# Side-chain edits in a minibinder against ribonuclease H

Target, ribonuclease H from Candidatus Uhrbacteria (possibly one domain): MDADQGEIEAFCELYSQVQRTKNADFDKGMRQIRKSYKSMIKHVRIYTDGGARGNPGPAGSGAVIKFLHEDGTEGEILAALHAYVGETTNNQAEYQAIVMGLTRAKELEVEHVELYMDSELAAKQLKGEYRVKNPELAKRFLEVRNLMCAFKHVRIQHIPRERNKEADALVNAAIDEHLRLS

Starting binder, 72 residues: LRAQFKSVQRQYIANVLRLDRLDEKEDELKAMGGGMKKKTKKTQRKILATKNLGYALMDQQFEVYKKIKAAQ

This is the structural model for those sequences.
Amino acid sequence: MDADQGEIEAFCELYSQVQRTKNADFDKGMRQIRKSYKSMIKHVRIYTDGGARGNPGPAGSGAVIKFLHEDGTEGEILAALHAYVGETTNNQAEYQAIVMGLTRAKELEVEHVELYMDSELAAKQLKGEYRVKNPELAKRFLEVRNLMCAFKHVRIQHIPRERNKEADALVNAAIDEHLRLS
Amino acid sequence: LRAQFKSVQRQYIANVLRLDRLDEKEDELKAMGGGMKKKTKKTQRKILATKNLGYALMDQQFEVYKKIKAAQ
């Protein structure tokens, strides 16, 4: 029996048990099903972006985490994250977005990450093709490298900006929300 | 049919994570106080809608399962 058949049968057994319960036990059963399903997330793609208004200036970081099916096709959004990261540079905001995305993926206990960014420089630095010379940026670089150790595999991919619009929107939302509230 | 089952399963997982995110956002907005009352109510409506979609996805997944069993 292949892995797909085993997952189908396990779902059906669990769901059947929940359907047999009464009102209050139904809610508890649904919470248990939700917890069990979260443990099945193994492969994700993370879109990251960071930017400042000025360099340095008010800066934000954004990350979108999506399922990856076993055939590499994208599924639904698992998380859409943003944070205001203070007055800093574009490069710092880019790296902090990567930290934020990988931290959430670690919390999700995924095994395989495809890490997408539109910064060619950050991609080459993380692949080991370019050095990180700035000491403050090097701290973020090392933080990312340490986080990558939490996964069985991390594949780093540079993508065109037009493929990173969702993460870019989160960057702008982070900055705008901070400036509006301050 | 098995592909359909897995597709609905993935949608349910995404729905669960969205619900967790909305719960976190509700907590953040409540901590900010009365200036966020409208945003808090909007988030609470999204929470309810997300829960109801989750129930529908579970039912849909079970319907696909029944078709798989009927085809065996």
């Amino acid at each position: 029996m292949d892995a797909d058949q085993g997952e189908i049968e396990a779902f059906c057994e669990l769901y059947s048990q929940v359907q047999r319960t009464k009102n209050a036990d139904f809610d508890k059963g649904m919470r248990q099903i939700r917890k069990s399903y979260k443990s099945m997330i193994k492969h994700v793609r993370i879109y990251t972006d960071g930017g400042a208004r000025g360099n340095p200036g008010p800066a934000g970081s954004g990350a979108v985490i999506k399922f990856l099916h076993e055939d590499g096709t994208e599924g639904e959004i698992l998380a859409a994250l943003h944070a205001y990261v203070g007055e800093t540079t574009n490069n710092q905001a880019e790296y902090q977005a990567i930290v934020m995305g990988l931290t959430r993926a670690k919390e999700l206990e995924v095994e395989h990450v495809e890490l997408y960014m539109d910064s060619e420089l950050a991609a080459k630095q993380l692949k080991g093709e370019y050095r990180v010379k700035n000491p403050e940026l090097a701290k973020r670089f090392l933080e990312v490298r340490n986080l990558m150790c939490a996964f069985k595999h991390v594949r780093i991919q540079h993508i065109p900006r037009e493929r990173n619009k969702e993460a870019d929107a989160l960057v702008n939302a982070a900055i705008d929300e901070h400036l509006r509230l301050s | 049919l098995r592909a359909q089952f897995k597709s609905v399963q993935r949608q349910y997982i995404a729905n669960v994570l969205r619900l967790d995110r909305l719960d976190e956002k509700e907590d953040e907005l409540k901590a900010m106080g009365g200036g966020m009352k409208k945003k808090t109510k909007k988030t609470q409506r999204k929470i309810l809608a997300t829960k109801n979609l989750g129930y529908a996805l579970m039912d849909q997944q079970f319907e696909v399962y029944k078709k798989i069993k009927a085809a065996q």

The target site is mostly helical. It includes hydrophobic and aromatic residues such as Ile8, Phe11, Tyr15, Met30, Ile33 and Tyr37, along with charged ones such as Glu7, Arg34, Lys38 and Arg104. All structures and binding outcomes here are computational predictions; none comes from an assay.

## Trial 1: Tyr12→Asp

What does Tyr12→Asp, in the binder's first helix, do? It leaves predicted binding about the same. Neither version can be placed reliably on the target, so contacts offer no explanation. The starting design remains the current lead.

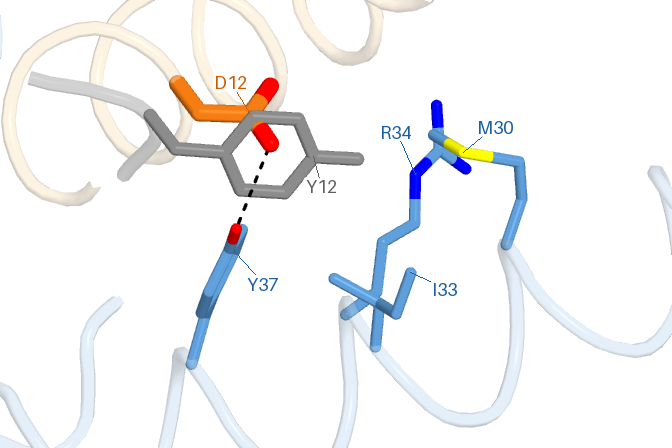
Tyr12→Asp is shown with target Met30, Ile33, Arg34 and Tyr37, with the old side chain gray, the new one orange and target residues blue. In every panel, a dashed line is a polar contact in that particular model; the discussion ignores those that don't recur across predictions.

## Trial 2: Gln61→Met

How does Gln61→Met fare in the second helix? It is predicted to be neutral and is set aside. Whether this side chain is polar or hydrophobic, the binder's placement stays uncertain.

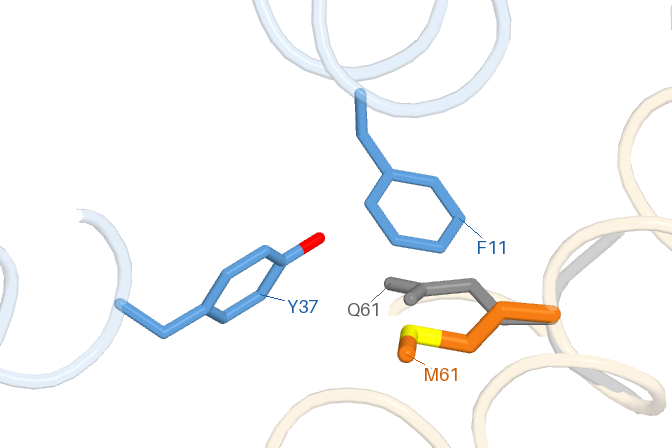
Gln61→Met is shown with target Phe11 and Tyr37.

## Trial 3: Arg2→Met

What follows from Arg2→Met, at the start of the first helix? The edit is predicted to stabilize the complex and is kept. The binder now adopts a well-defined position, with Met2 against target Ile8. An uncharged, hydrophobic side chain probably suits that isoleucine better than arginine does.

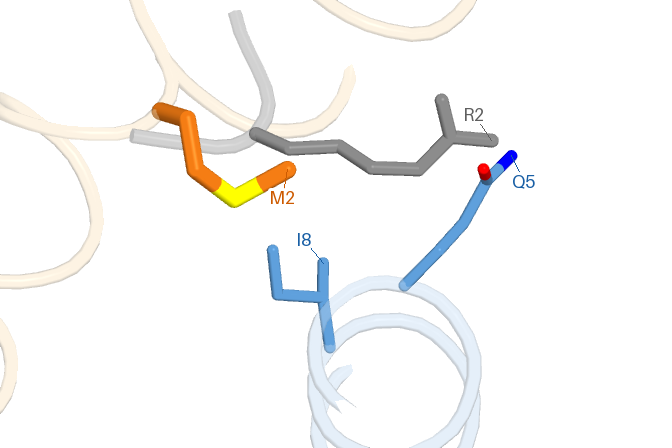
Arg2→Met is shown with target Gln5 and Ile8.

## Trial 4: Asp20→Glu

Does Asp20→Glu, lengthening a first-helix acid by one carbon, matter? It is predicted to be damaging and is dropped. Asp20 forms a salt bridge with target Lys38, whereas the glutamate variant has no reliable placement. Since the charge is unchanged, side-chain geometry seems to matter here.

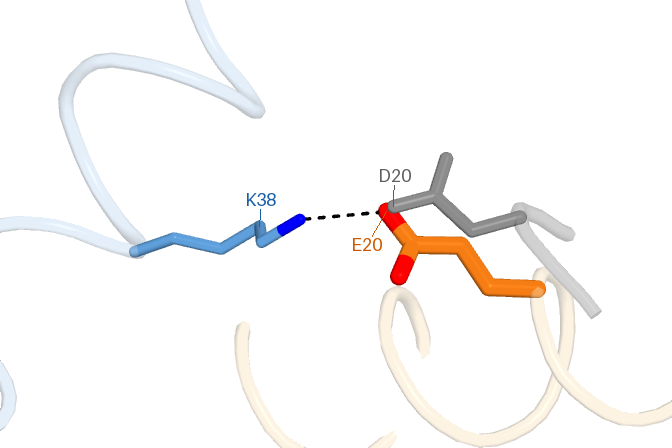
Asp20→Glu is shown with target Lys38.

## Trial 5: Gln72→Ser

What does Gln72→Ser do at the binder's tail? It is predicted to be tolerated, leaving the current lead in place. Glutamine only grazes target Gln5, and serine finds no lasting partner. Binder Lys6 also loses its salt bridge to target Glu7, apparently at little cost.

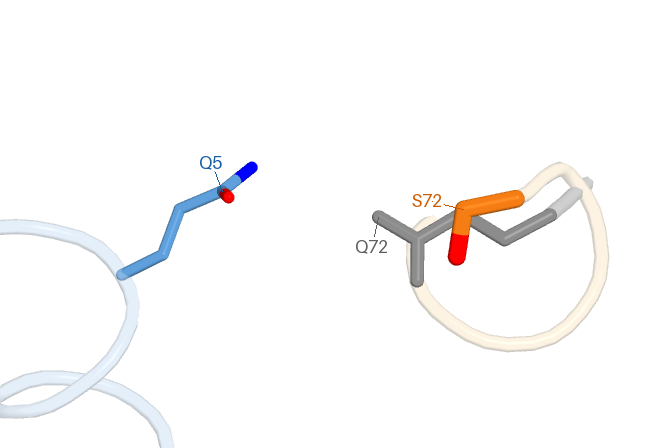
Gln72→Ser is shown with target Gln5.

## Trial 6: Arg21→Asn

How does the complex respond to Arg21→Asn in the first helix? Predicted binding hardly moves, and the edit is not kept. Arg21 sits near the like-charged target Arg104, which asparagine merely brushes. Binder Asp59 gains a hydrogen bond to target Gln19 and binder Phe62 meets target Ser16, but Lys6 loses its bridge to target Glu7. These changes may offset one another.

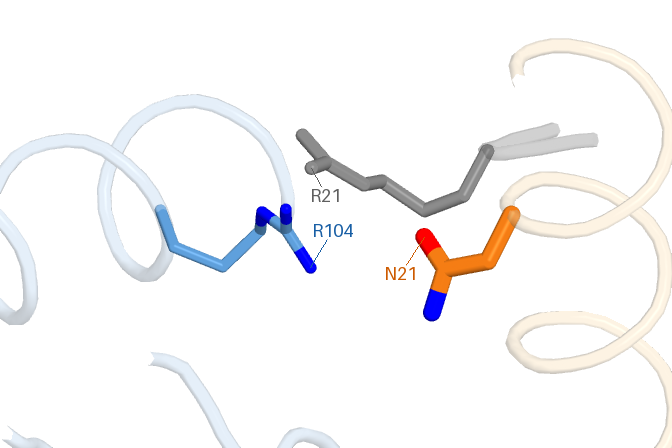
Arg21→Asn is shown with target Arg104.

## Trial 7: Asn52→Lys

What comes of adding a charge to the second helix with Asn52→Lys? The predicted effect is neutral, so the current lead stands. Neither residue steadily engages the target, which may be why. Elsewhere, binder Glu24 pairs with target Arg104, while binder Lys6 stops packing against target Asp4.

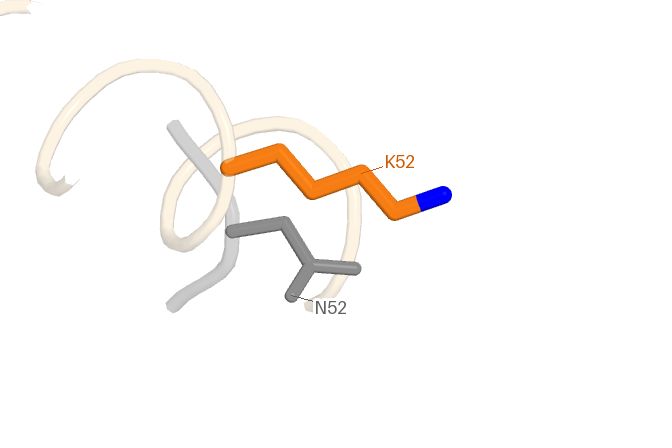
Asn52→Lys is shown with no target residue near enough to draw.

## Trial 8: Gln11→Lys

Does Gln11→Lys, in the first helix, alter binding? It is predicted to be tolerated without benefit and is left out. Lysine rests against target Glu76, which glutamine only skims. Gains elsewhere, including a bridge from binder Arg10 to that glutamate, may be balanced by lost interactions with target Glu7 and Ile8.

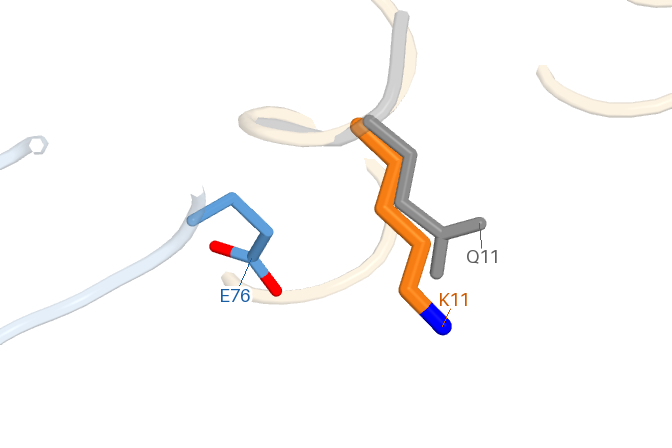
Gln11→Lys is shown with target Glu76.

## Trial 9: Met58→Leu

What happens with Met58→Leu, a hydrophobic swap in the second helix? The variant is predicted to bind more tightly and becomes the current lead. Both side chains touch target Tyr15 and Tyr37, but leucine meets target Met30 in place of Ile33. Binder Asp59 also gains a hydrogen bond to target Gln19. Branched and less flexible, leucine may fit this hydrophobic patch better.

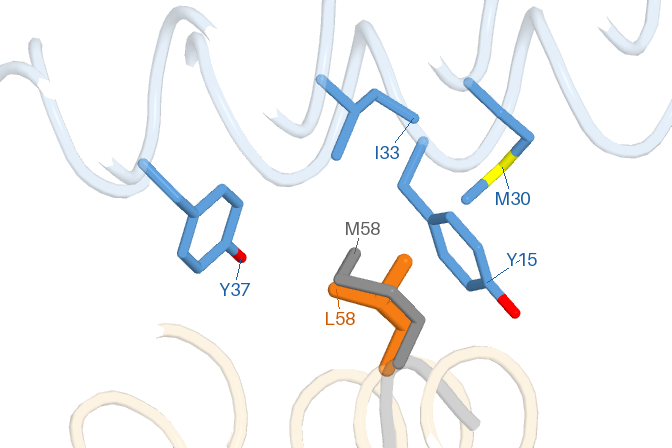
Met58→Leu is shown with target Tyr15, Met30, Ile33 and Tyr37.

## Trial 10: Gln61→Ser

How does shortening a second-helix side chain with Gln61→Ser turn out? Predicted stability is essentially unchanged, and glutamine stays. Its hydrogen bond to target Tyr37 gives way to serine's contact with target Phe11. Among other rearrangements, binder Gln9 picks up a hydrogen bond to that tyrosine, possibly compensating.

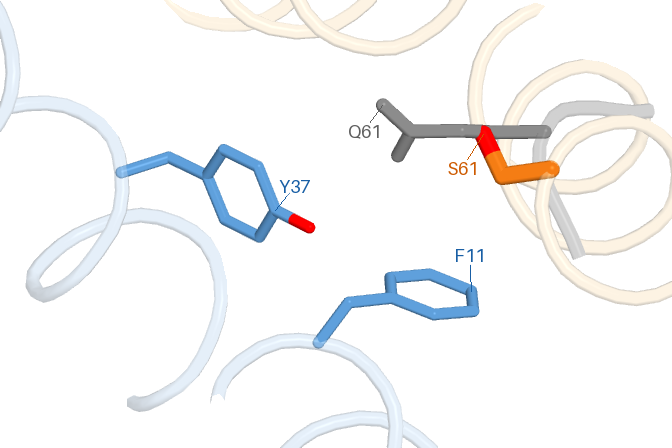
Gln61→Ser is shown with target Phe11 and Tyr37.

## Trial 11: Asp59→Met

What is the effect of Asp59→Met in the second helix? It is predicted to be tolerated, and the current lead holds. Aspartate hydrogen-bonds to target Tyr15 and Gln19, while methionine makes no persistent contact. Those bonds may be worth little, or new packing elsewhere against target Phe11 may cover their loss.

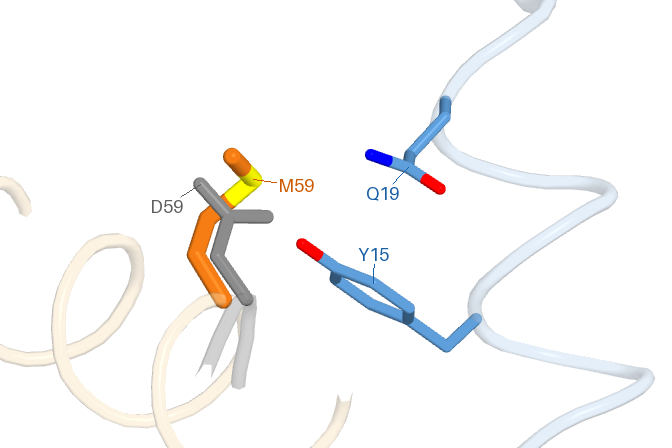
Asp59→Met is shown with target Tyr15 and Gln19.

## Trial 12: Tyr12→Met

How does Tyr12→Met fare in the first helix? It is predicted to be advantageous and is carried forward. Both residues lie against target Ile33 and Tyr37, but the binder shifts. Its Phe5 moves from target Ile8 to Phe11, its Leu19 reaches target Met30, and its Asp20 bridges to target Arg34, while some packing against target Glu76 and Lys38 is lost.

Flexible methionine may let the helix settle while preserving hydrophobic contact. Aspartate would not offer that, though it was tried before the binder had a defined position.

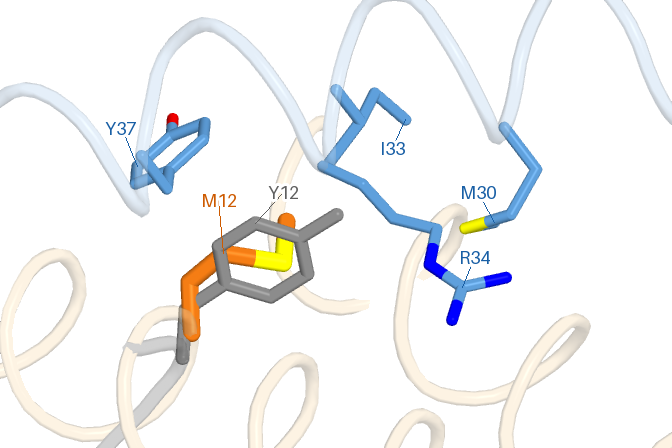
Tyr12→Met is shown with target Met30, Ile33, Arg34 and Tyr37.

## Trial 13: Asp59→Leu

What about Asp59→Leu in the second helix? Predicted binding stays level, so the edit is not adopted. A hydrogen bond to target Tyr15 becomes a glancing touch. Together with the methionine result, this suggests that the position depends little on aspartate's polar contacts.

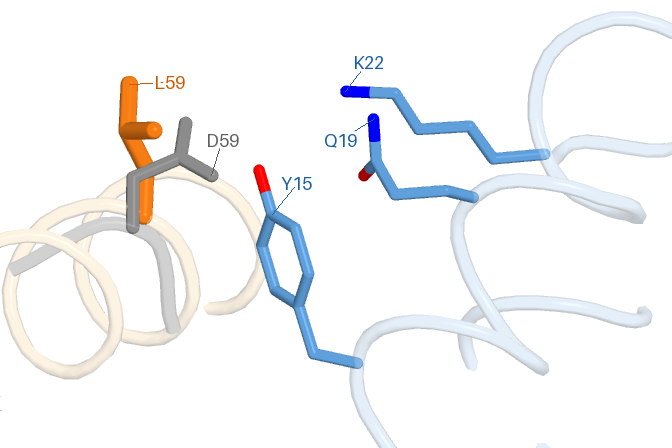
Asp59→Leu is shown with target Tyr15, Gln19 and Lys22.

## Trial 14: Ile13→Met

Does removing a branch with Ile13→Met, in the first helix, make a difference? It is predicted to be neutral, and isoleucine remains. Both residues contact target Ile41 and Phe67, with methionine trading target Tyr37 for Met40. The patch appears to accept either hydrophobic shape.

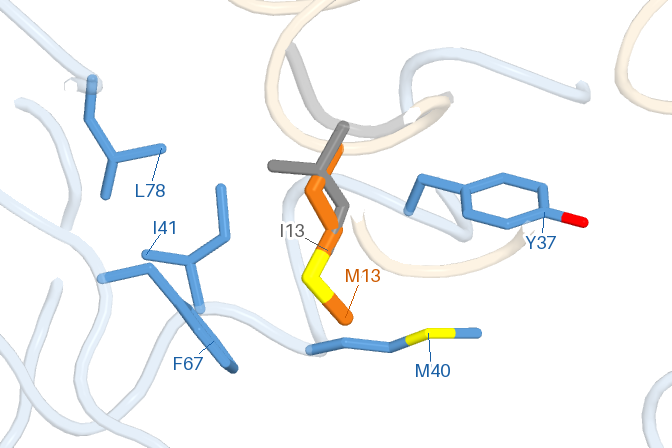
Ile13→Met is shown with target Tyr37, Met40, Ile41, Phe67 and Leu78.

## Trial 15: Leu17→Ala

What results from trimming a first-helix side chain with Leu17→Ala? The edit is predicted to stabilize the complex and is retained. Leucine touches target Ile41 and Leu78, while alanine keeps only Leu78. Binder Glu24 gains a salt bridge to target Arg104, but that bridge also appears with Asn52→Lys without benefit, so relief of crowding may contribute.

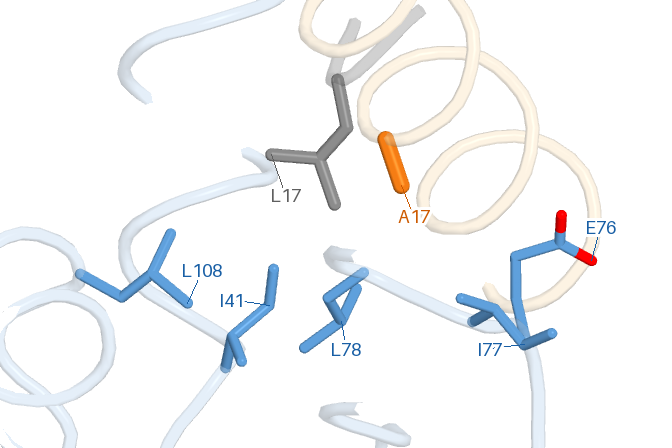
Leu17→Ala is shown with target Ile41, Glu76, Ile77, Leu78 and Leu108.

## What this target wants from a binder

The best design combines Arg2→Met, Tyr12→Met, Leu17→Ala and Met58→Leu, and is predicted to bind far more tightly than the start, with a confidently modelled interface.

Final sequence: LMAQFKSVQRQMIANVARLDRLDEKEDELKAMGGGMKKKTKKTQRKILATKNLGYALLDQQFEVYKKIKAAQ

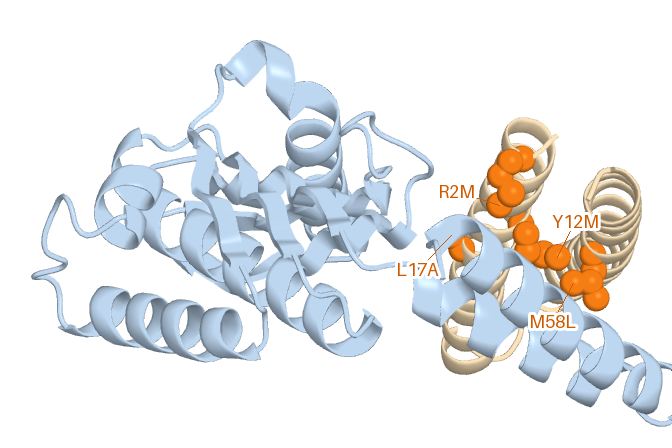
The whole final complex is shown with the target pale blue, the binder pale orange and side chains differing from the start as orange spheres.

The predictions favor a hydrophobic face spanning both binder helices: methionine at 2 against target Ile8, methionine at 12 and leucine at 58 against target Ile33 and Tyr37, isoleucine or methionine at 13, and a small alanine at 17 beside target Leu78. The binder's aromatic Phe5, Phe62 and Tyr65 gather around target Phe11, and its Tyr55 lies against target Phe26 and Met30, though no trial tests these positions.

Among charged residues, the predictions favor aspartate at binder position 20, paired with target Arg34 and Lys38. They argue against glutamate there, arginine at 2, and the bulkier tyrosine at 12 or leucine at 17. The edits tried at binder positions 11, 21, 52, 59, 61 and 72 make little predicted difference, even when individual contacts come and go.